Substitutions in a nanobody designed against the antitoxin GhoS

The starting design is a 124-residue nanobody (VHH) that meets its target, the type V toxin-antitoxin endoribonuclease GhoS, with all three complementarity-determining regions (CDRs) and part of its framework. All structures and outcomes described here are computed predictions, untested by experiment.

Target sequence: MSRFTVRVELHNNQPDDYEELHEKMLSAGFIKTITADNSGKTYKLPDAEYNYSSDESKDEVAKKAFEIAKTVRRFPSVLVTQSAGRYWINLRNEE

Starting design: QVQLVESGGGLVQPGGSLRLSCVASGFTSSSYASIRIGWFRQAPGKEREGLSLITVKPEGWTSYSDSVKGRFTISRDNAKNTVYLQMNSLKPEDTAVYYCVALLTTEYRETTYWGQGTQVTVSS

Numbering runs sequentially along each chain, without an antibody scheme, and residues are the binder's unless labelled as the target's. CDR1 lies against target Leu26, Ser27, Tyr52 and Ser53, and CDR2 against the helical target residues Ser27 and Lys64. CDR3 reaches target Met1, Leu26, Thr33 and Glu94, while the framework meets target Met1, Glu56 and Glu60. Each mutant is built on and compared with the incumbent, the best design so far.

1. Engineered into the starting design, Arg36Tyr is predicted to loosen binding greatly. Arg36 in CDR1 rests against target Tyr52 and hydrogen-bonds to it and to the backbone of target Ser53. The mutant cannot be placed reliably, perhaps because a rigid ring lacks arginine's flexible reach toward this strand.

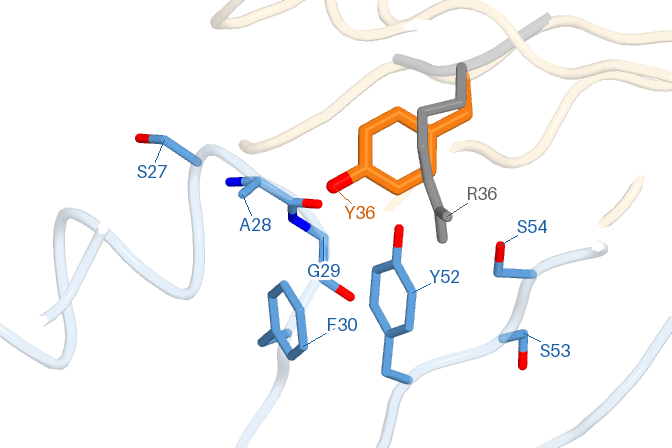
Arg36Tyr overlaid on the earlier pose near target Tyr52 and Ser53, with the old side chain gray, the new one orange and target residues blue. Dashes in these pictures mark polar contacts in a single prediction; the text follows the consensus of the predictions, so the two can differ.

2. Predicted binding by the Ser34Thr mutant resembles that of the incumbent. This CDR1 position trades packing against target Ser27 for a hydrogen bond to the backbone of target Leu26 and contact with target Gly29. The exchange appears even, and serine stays.

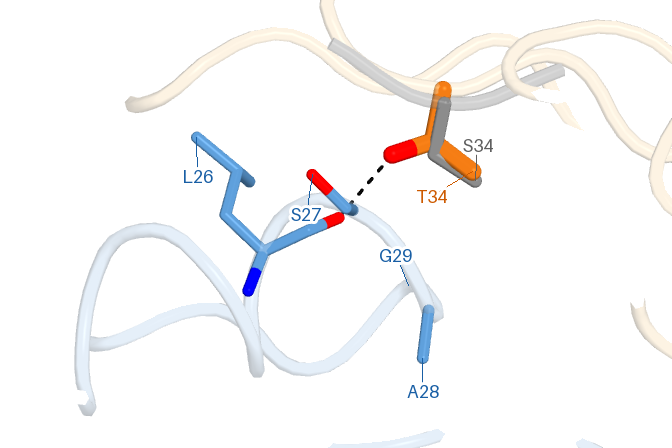
Ser34Thr beside target Leu26, Ser27 and Gly29.

3. With Trp61Asp, binding is expected to decrease sharply. Trp61 in CDR2 lies against target Lys64, and without it no dependable binding mode emerges. Although aspartate could in principle pair with lysine, a broad ring along the lysine's hydrocarbon stem seems to suit this helix better.

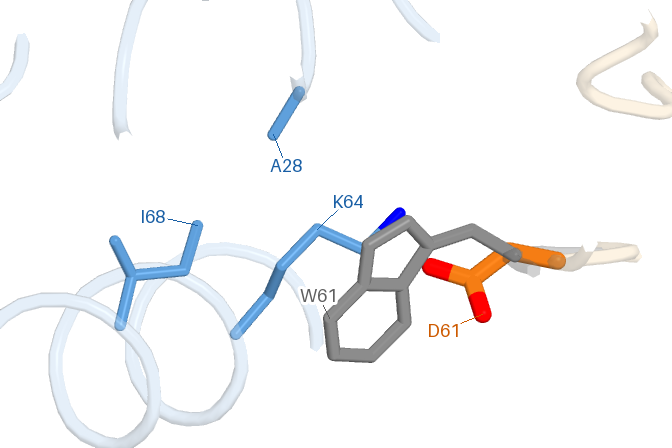
Trp61Asp with target Ala28, Lys64 and Ile68.

4. Computed affinity following Ser29Phe is essentially maintained. Neither side chain at this CDR1 position engages the target consistently, and the loss of packing between Ser34 and target Ser27 has no evident cost. The substitution is not kept.

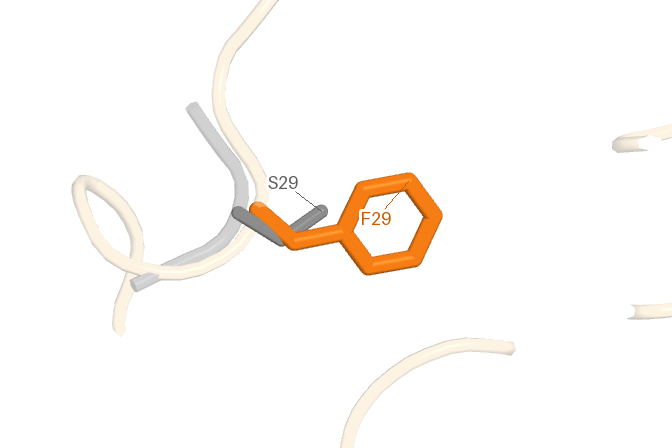
Ser29Phe, with no target residue near enough to be drawn.

5. Introduced into the incumbent, Leu103Asp greatly loosens modelled binding. Leu103 in CDR3 sits against target Met1, whereas the mutant's position on the target is uncertain. A carboxylate is probably a poor partner for the nonpolar methionine side chain.

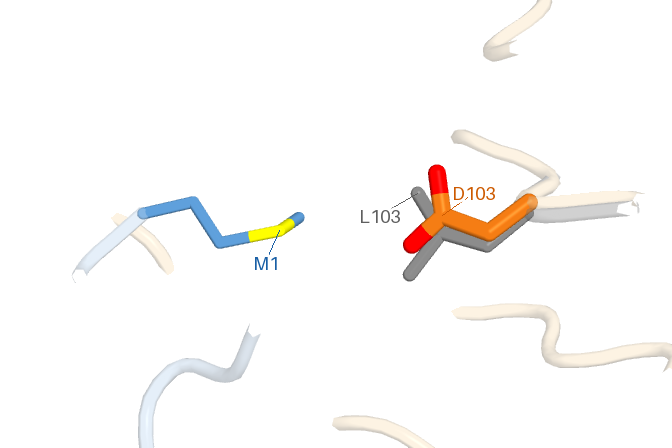
Leu103Asp superimposed on the earlier pose beside target Met1.

6. Predicted binding by the Leu53Thr mutant surpasses that of the incumbent, which it replaces. Leucine at this CDR2 position only grazes target Ser54 and Asp55, while threonine hydrogen-bonds to the aspartate, suggesting that a hydroxyl suits this polar patch. Elsewhere, Leu103 gains contact with target Ser53, and Ser34 loses its packing against target Ser27.

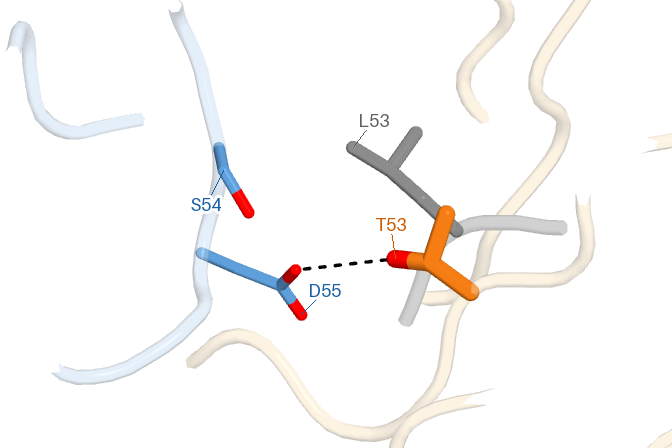
Leu53Thr next to target Ser54 and Asp55.

7. Once Arg109Trp is introduced, binding is expected to fall far below the incumbent's. Arg109 in CDR3 hydrogen-bonds to target Thr42 and the backbone of target Gly40, and forms a salt bridge with target Glu95. The mutant has no well-defined placement, plausibly because a bulky, neutral indole cannot sustain this polar network.

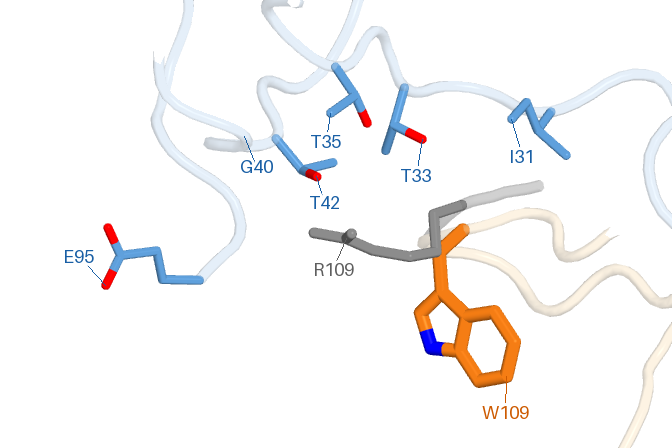
Arg109Trp among target Gly40, Thr42 and Glu95.

8. Modelled affinity following Arg109Thr decreases relative to the incumbent. Threonine merely brushes target Ile31, Thr33 and Thr42, and although Tyr108 gains packing against target Glu94, the arginine's hydrogen bonds and salt bridge are gone. Polarity without length or charge appears insufficient.

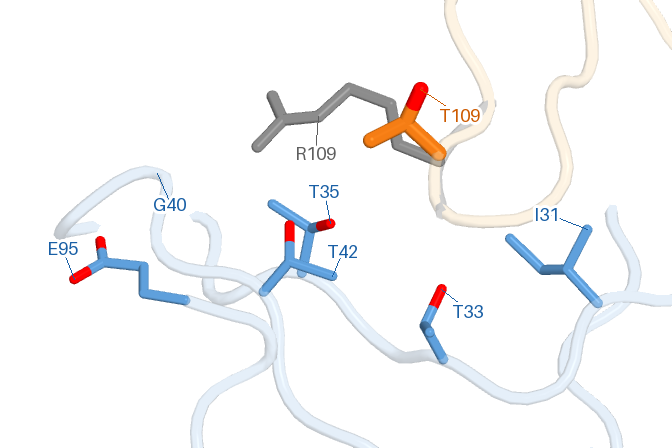
Arg109Thr with target Ile31, Thr33, Gly40, Thr42 and Glu95.

9. Engineered into the incumbent, Pro58Leu is predicted to tighten binding and is carried forward. Proline in CDR2 rests on target Ser27, which leucine only skims. However, Ser34 now packs against that serine and hydrogen-bonds to its backbone, and the Thr62 backbone bonds to target Lys64. Phe40 and Thr53 lose their interactions with target Asp55, as does Leu103 with target Ser53. Removing proline's backbone constraint may let the interface settle differently.

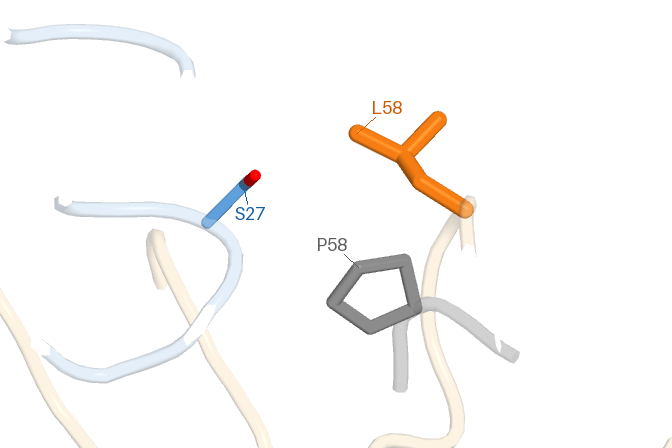
Pro58Leu beside target Ser27.

10. Computed binding by the Ala33Val mutant trails far behind that of the incumbent. Alanine and valine both lie against target Leu26 from CDR1, so the contacts do not explain the loss.

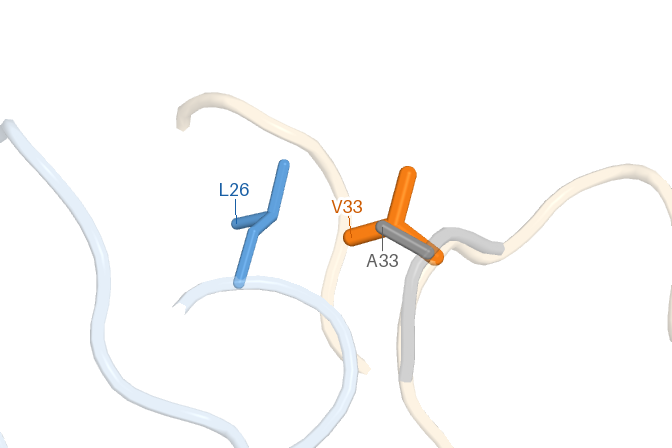
Ala33Val next to target Leu26.

11. With Arg36His/Thr105Lys, binding is expected to decrease steeply. In the incumbent, Arg36 bonds to target Tyr52 and Ser53, and Thr105 in CDR3 lightly touches target Leu26 and Ile31. No reliable arrangement is found for the mutant. Histidine may be too short, or lysine's charge unwelcome beside nonpolar residues, but the effects cannot be separated.

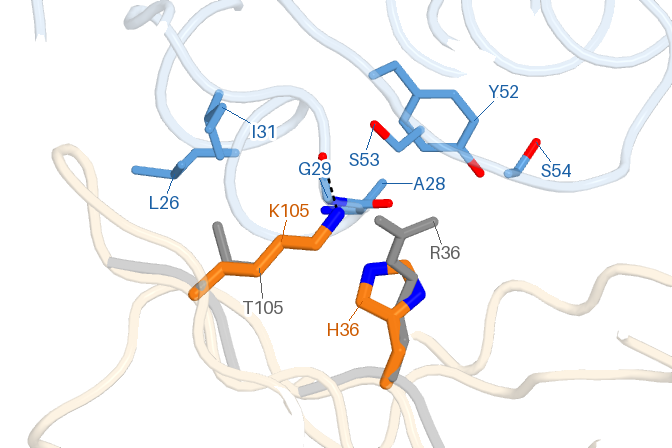
Arg36His/Thr105Lys with target Leu26, Ile31, Tyr52 and Ser53.

12. Predicted affinity following Ser34Ala/Thr55Asn increases, and this mutant becomes the incumbent. Ala34 still packs against target Ser27 but gives up serine's hydrogen bonds to the backbone of target Ser27 and Gly29. In CDR2, position 55 exchanges packing against target Ala28 for a hydrogen bond to the target Ser27 backbone, and Leu58 now meets target Ala28. The amide may take over the lost hydroxyl's role, though neither substitution can be credited alone.

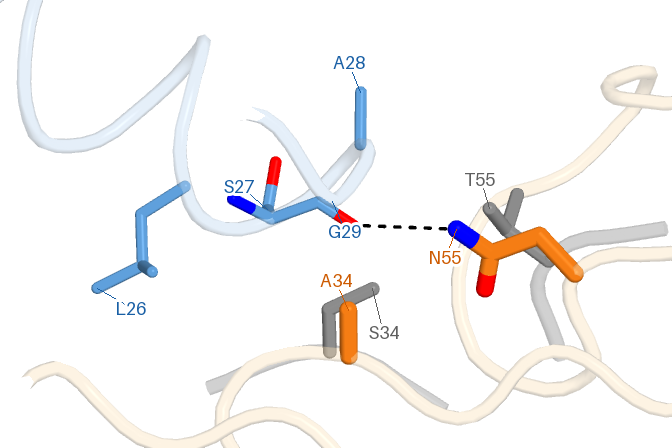
Ser34Ala/Thr55Asn along target Leu26, Ser27, Ala28 and Gly29.

13. Built into the incumbent, Thr62Trp roughly preserves modelled binding and is not retained. This CDR2 position hydrogen-bonds to target Lys64 through its backbone before and after, which may be why a much larger side chain matters little.

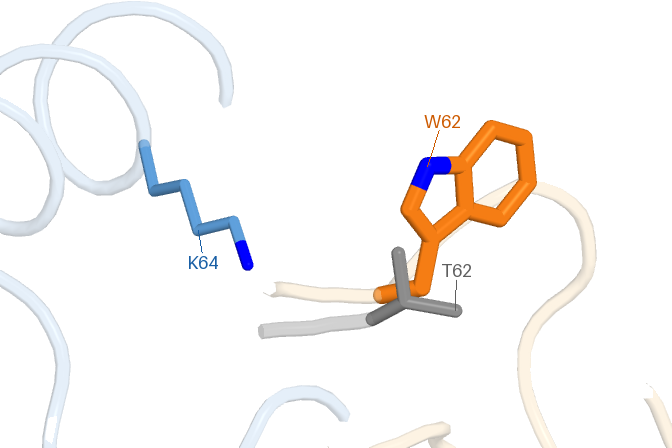
Thr62Trp near target Lys64.

14. Predicted binding by the Ala33Leu mutant trails the incumbent's by a wide margin. Leucine, like valine, keeps the contact with target Leu26, so added hydrophobic surface seems to bring no benefit here, and the cause of the penalty remains unclear.

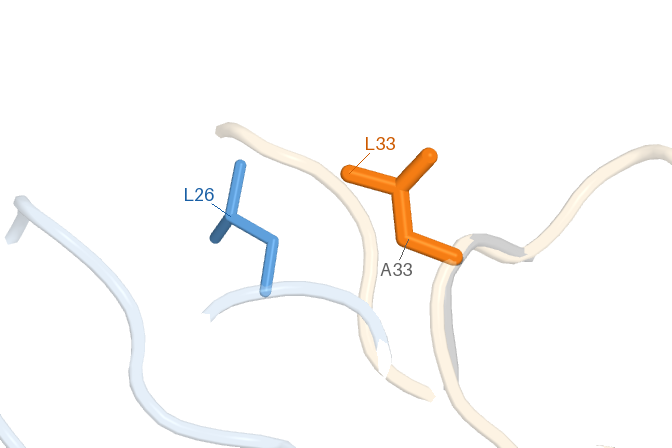
Ala33Leu beside target Leu26.

15. Once Ala33Trp is in place, binding is expected to decrease. Contact with target Leu26 persists, and Tyr108 gains packing against target Glu94. Alanine outranks every larger residue tried here, yet tryptophan costs less than valine or leucine, so simple crowding is an incomplete explanation.

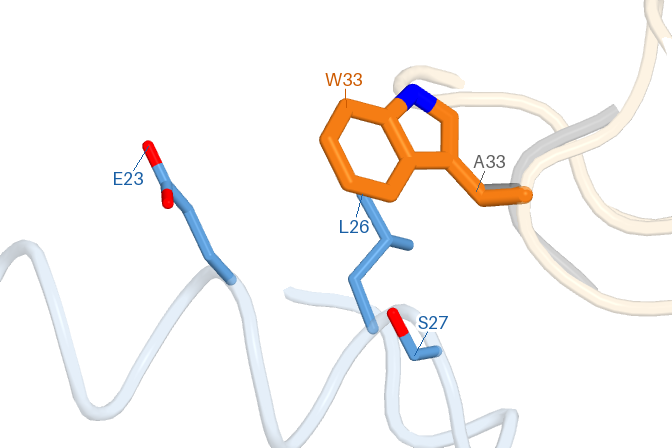
Ala33Trp with target Glu23, Leu26 and Ser27.

16. Computed affinity following Arg36Leu decreases greatly, and the mutant finds no convincing orientation on the target. Leucine offers hydrocarbon for packing but cannot reproduce arginine's hydrogen bonds to target Tyr52 and Ser53, suggesting that packing alone is not enough.

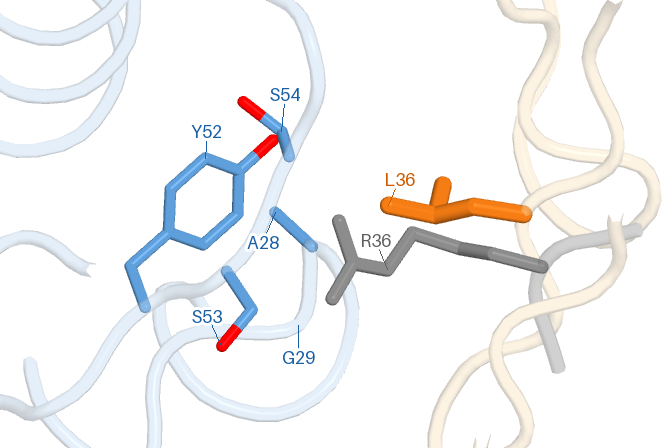
Arg36Leu near target Tyr52, Ser53 and Ser54.

17. Engineered into the incumbent, Leu103Pro is predicted to loosen binding severely. Leucine's contact with target Met1 gives way to an ill-defined complex. Proline may distort CDR3, although the similar result with aspartate points to loss of leucine's packing as a shared cause.

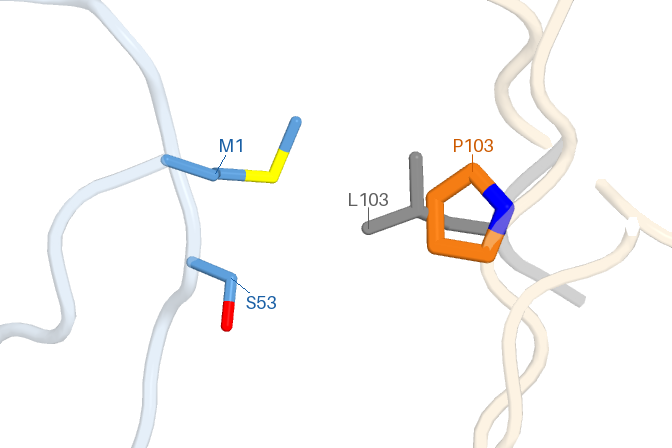
Leu103Pro overlaid on the earlier pose near target Met1 and Ser53.

18. Modelled binding by the Arg36Gln/Thr62Phe mutant falls far short of the incumbent's. Gln36 still hydrogen-bonds to target Tyr52 but loses the packing there and the bond to target Ser53, while Phe62 keeps its backbone bond to target Lys64. Leu103 shifts from target Met1 to target Ser53, Glu110 bonds to that serine, and Glu107 meets target Leu26. Since position 62 tolerates tryptophan, losing arginine is the likelier cause, though this mutant does not isolate it.

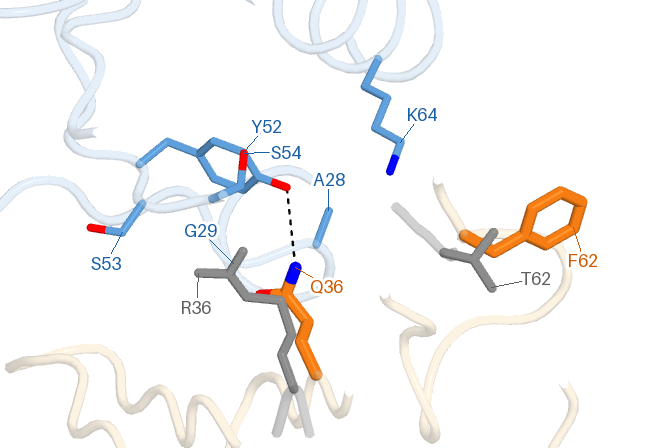
Arg36Gln/Thr62Phe with target Tyr52, Ser53 and Lys64.

The best design overall is mutant 12, which carries Ser34Ala/Leu53Thr/Thr55Asn/Pro58Leu. Its predicted binding far exceeds that of the start, and its interface is modelled with moderate confidence.

Final design: QVQLVESGGGLVQPGGSLRLSCVASGFTSSSYAAIRIGWFRQAPGKEREGLSTINVKLEGWTSYSDSVKGRFTISRDNAKNTVYLQMNSLKPEDTAVYYCVALLTTEYRETTYWGQGTQVTVSS

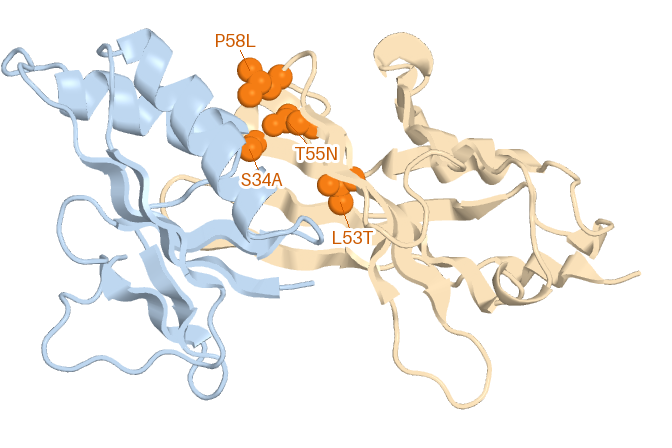
The final complex, with the target pale blue, the binder pale orange and side chains that differ from the start as orange spheres.

Against GhoS, the predictions favor arginine at 36 for the target strand bearing Tyr52 and Ser53, arginine at 109 near target Gly40, a broad aromatic ring at 61 against target Ala28, Lys64 and Ile68, and nonpolar leucine at 103 against target Met1. Along the target helix from Leu26 to Ala28, they prefer alanine at 33, leucine over proline at 58, and Ala34 paired with hydrogen-bonding Asn55. Threonine is preferred to leucine at 53, although its hydrogen bond does not persist, and positions 29 and 62 accept aromatic residues without gain. The predictions argue against enlarging Ala33, replacing Arg36 or Arg109, putting aspartate at 61 or 103, or placing proline at 103.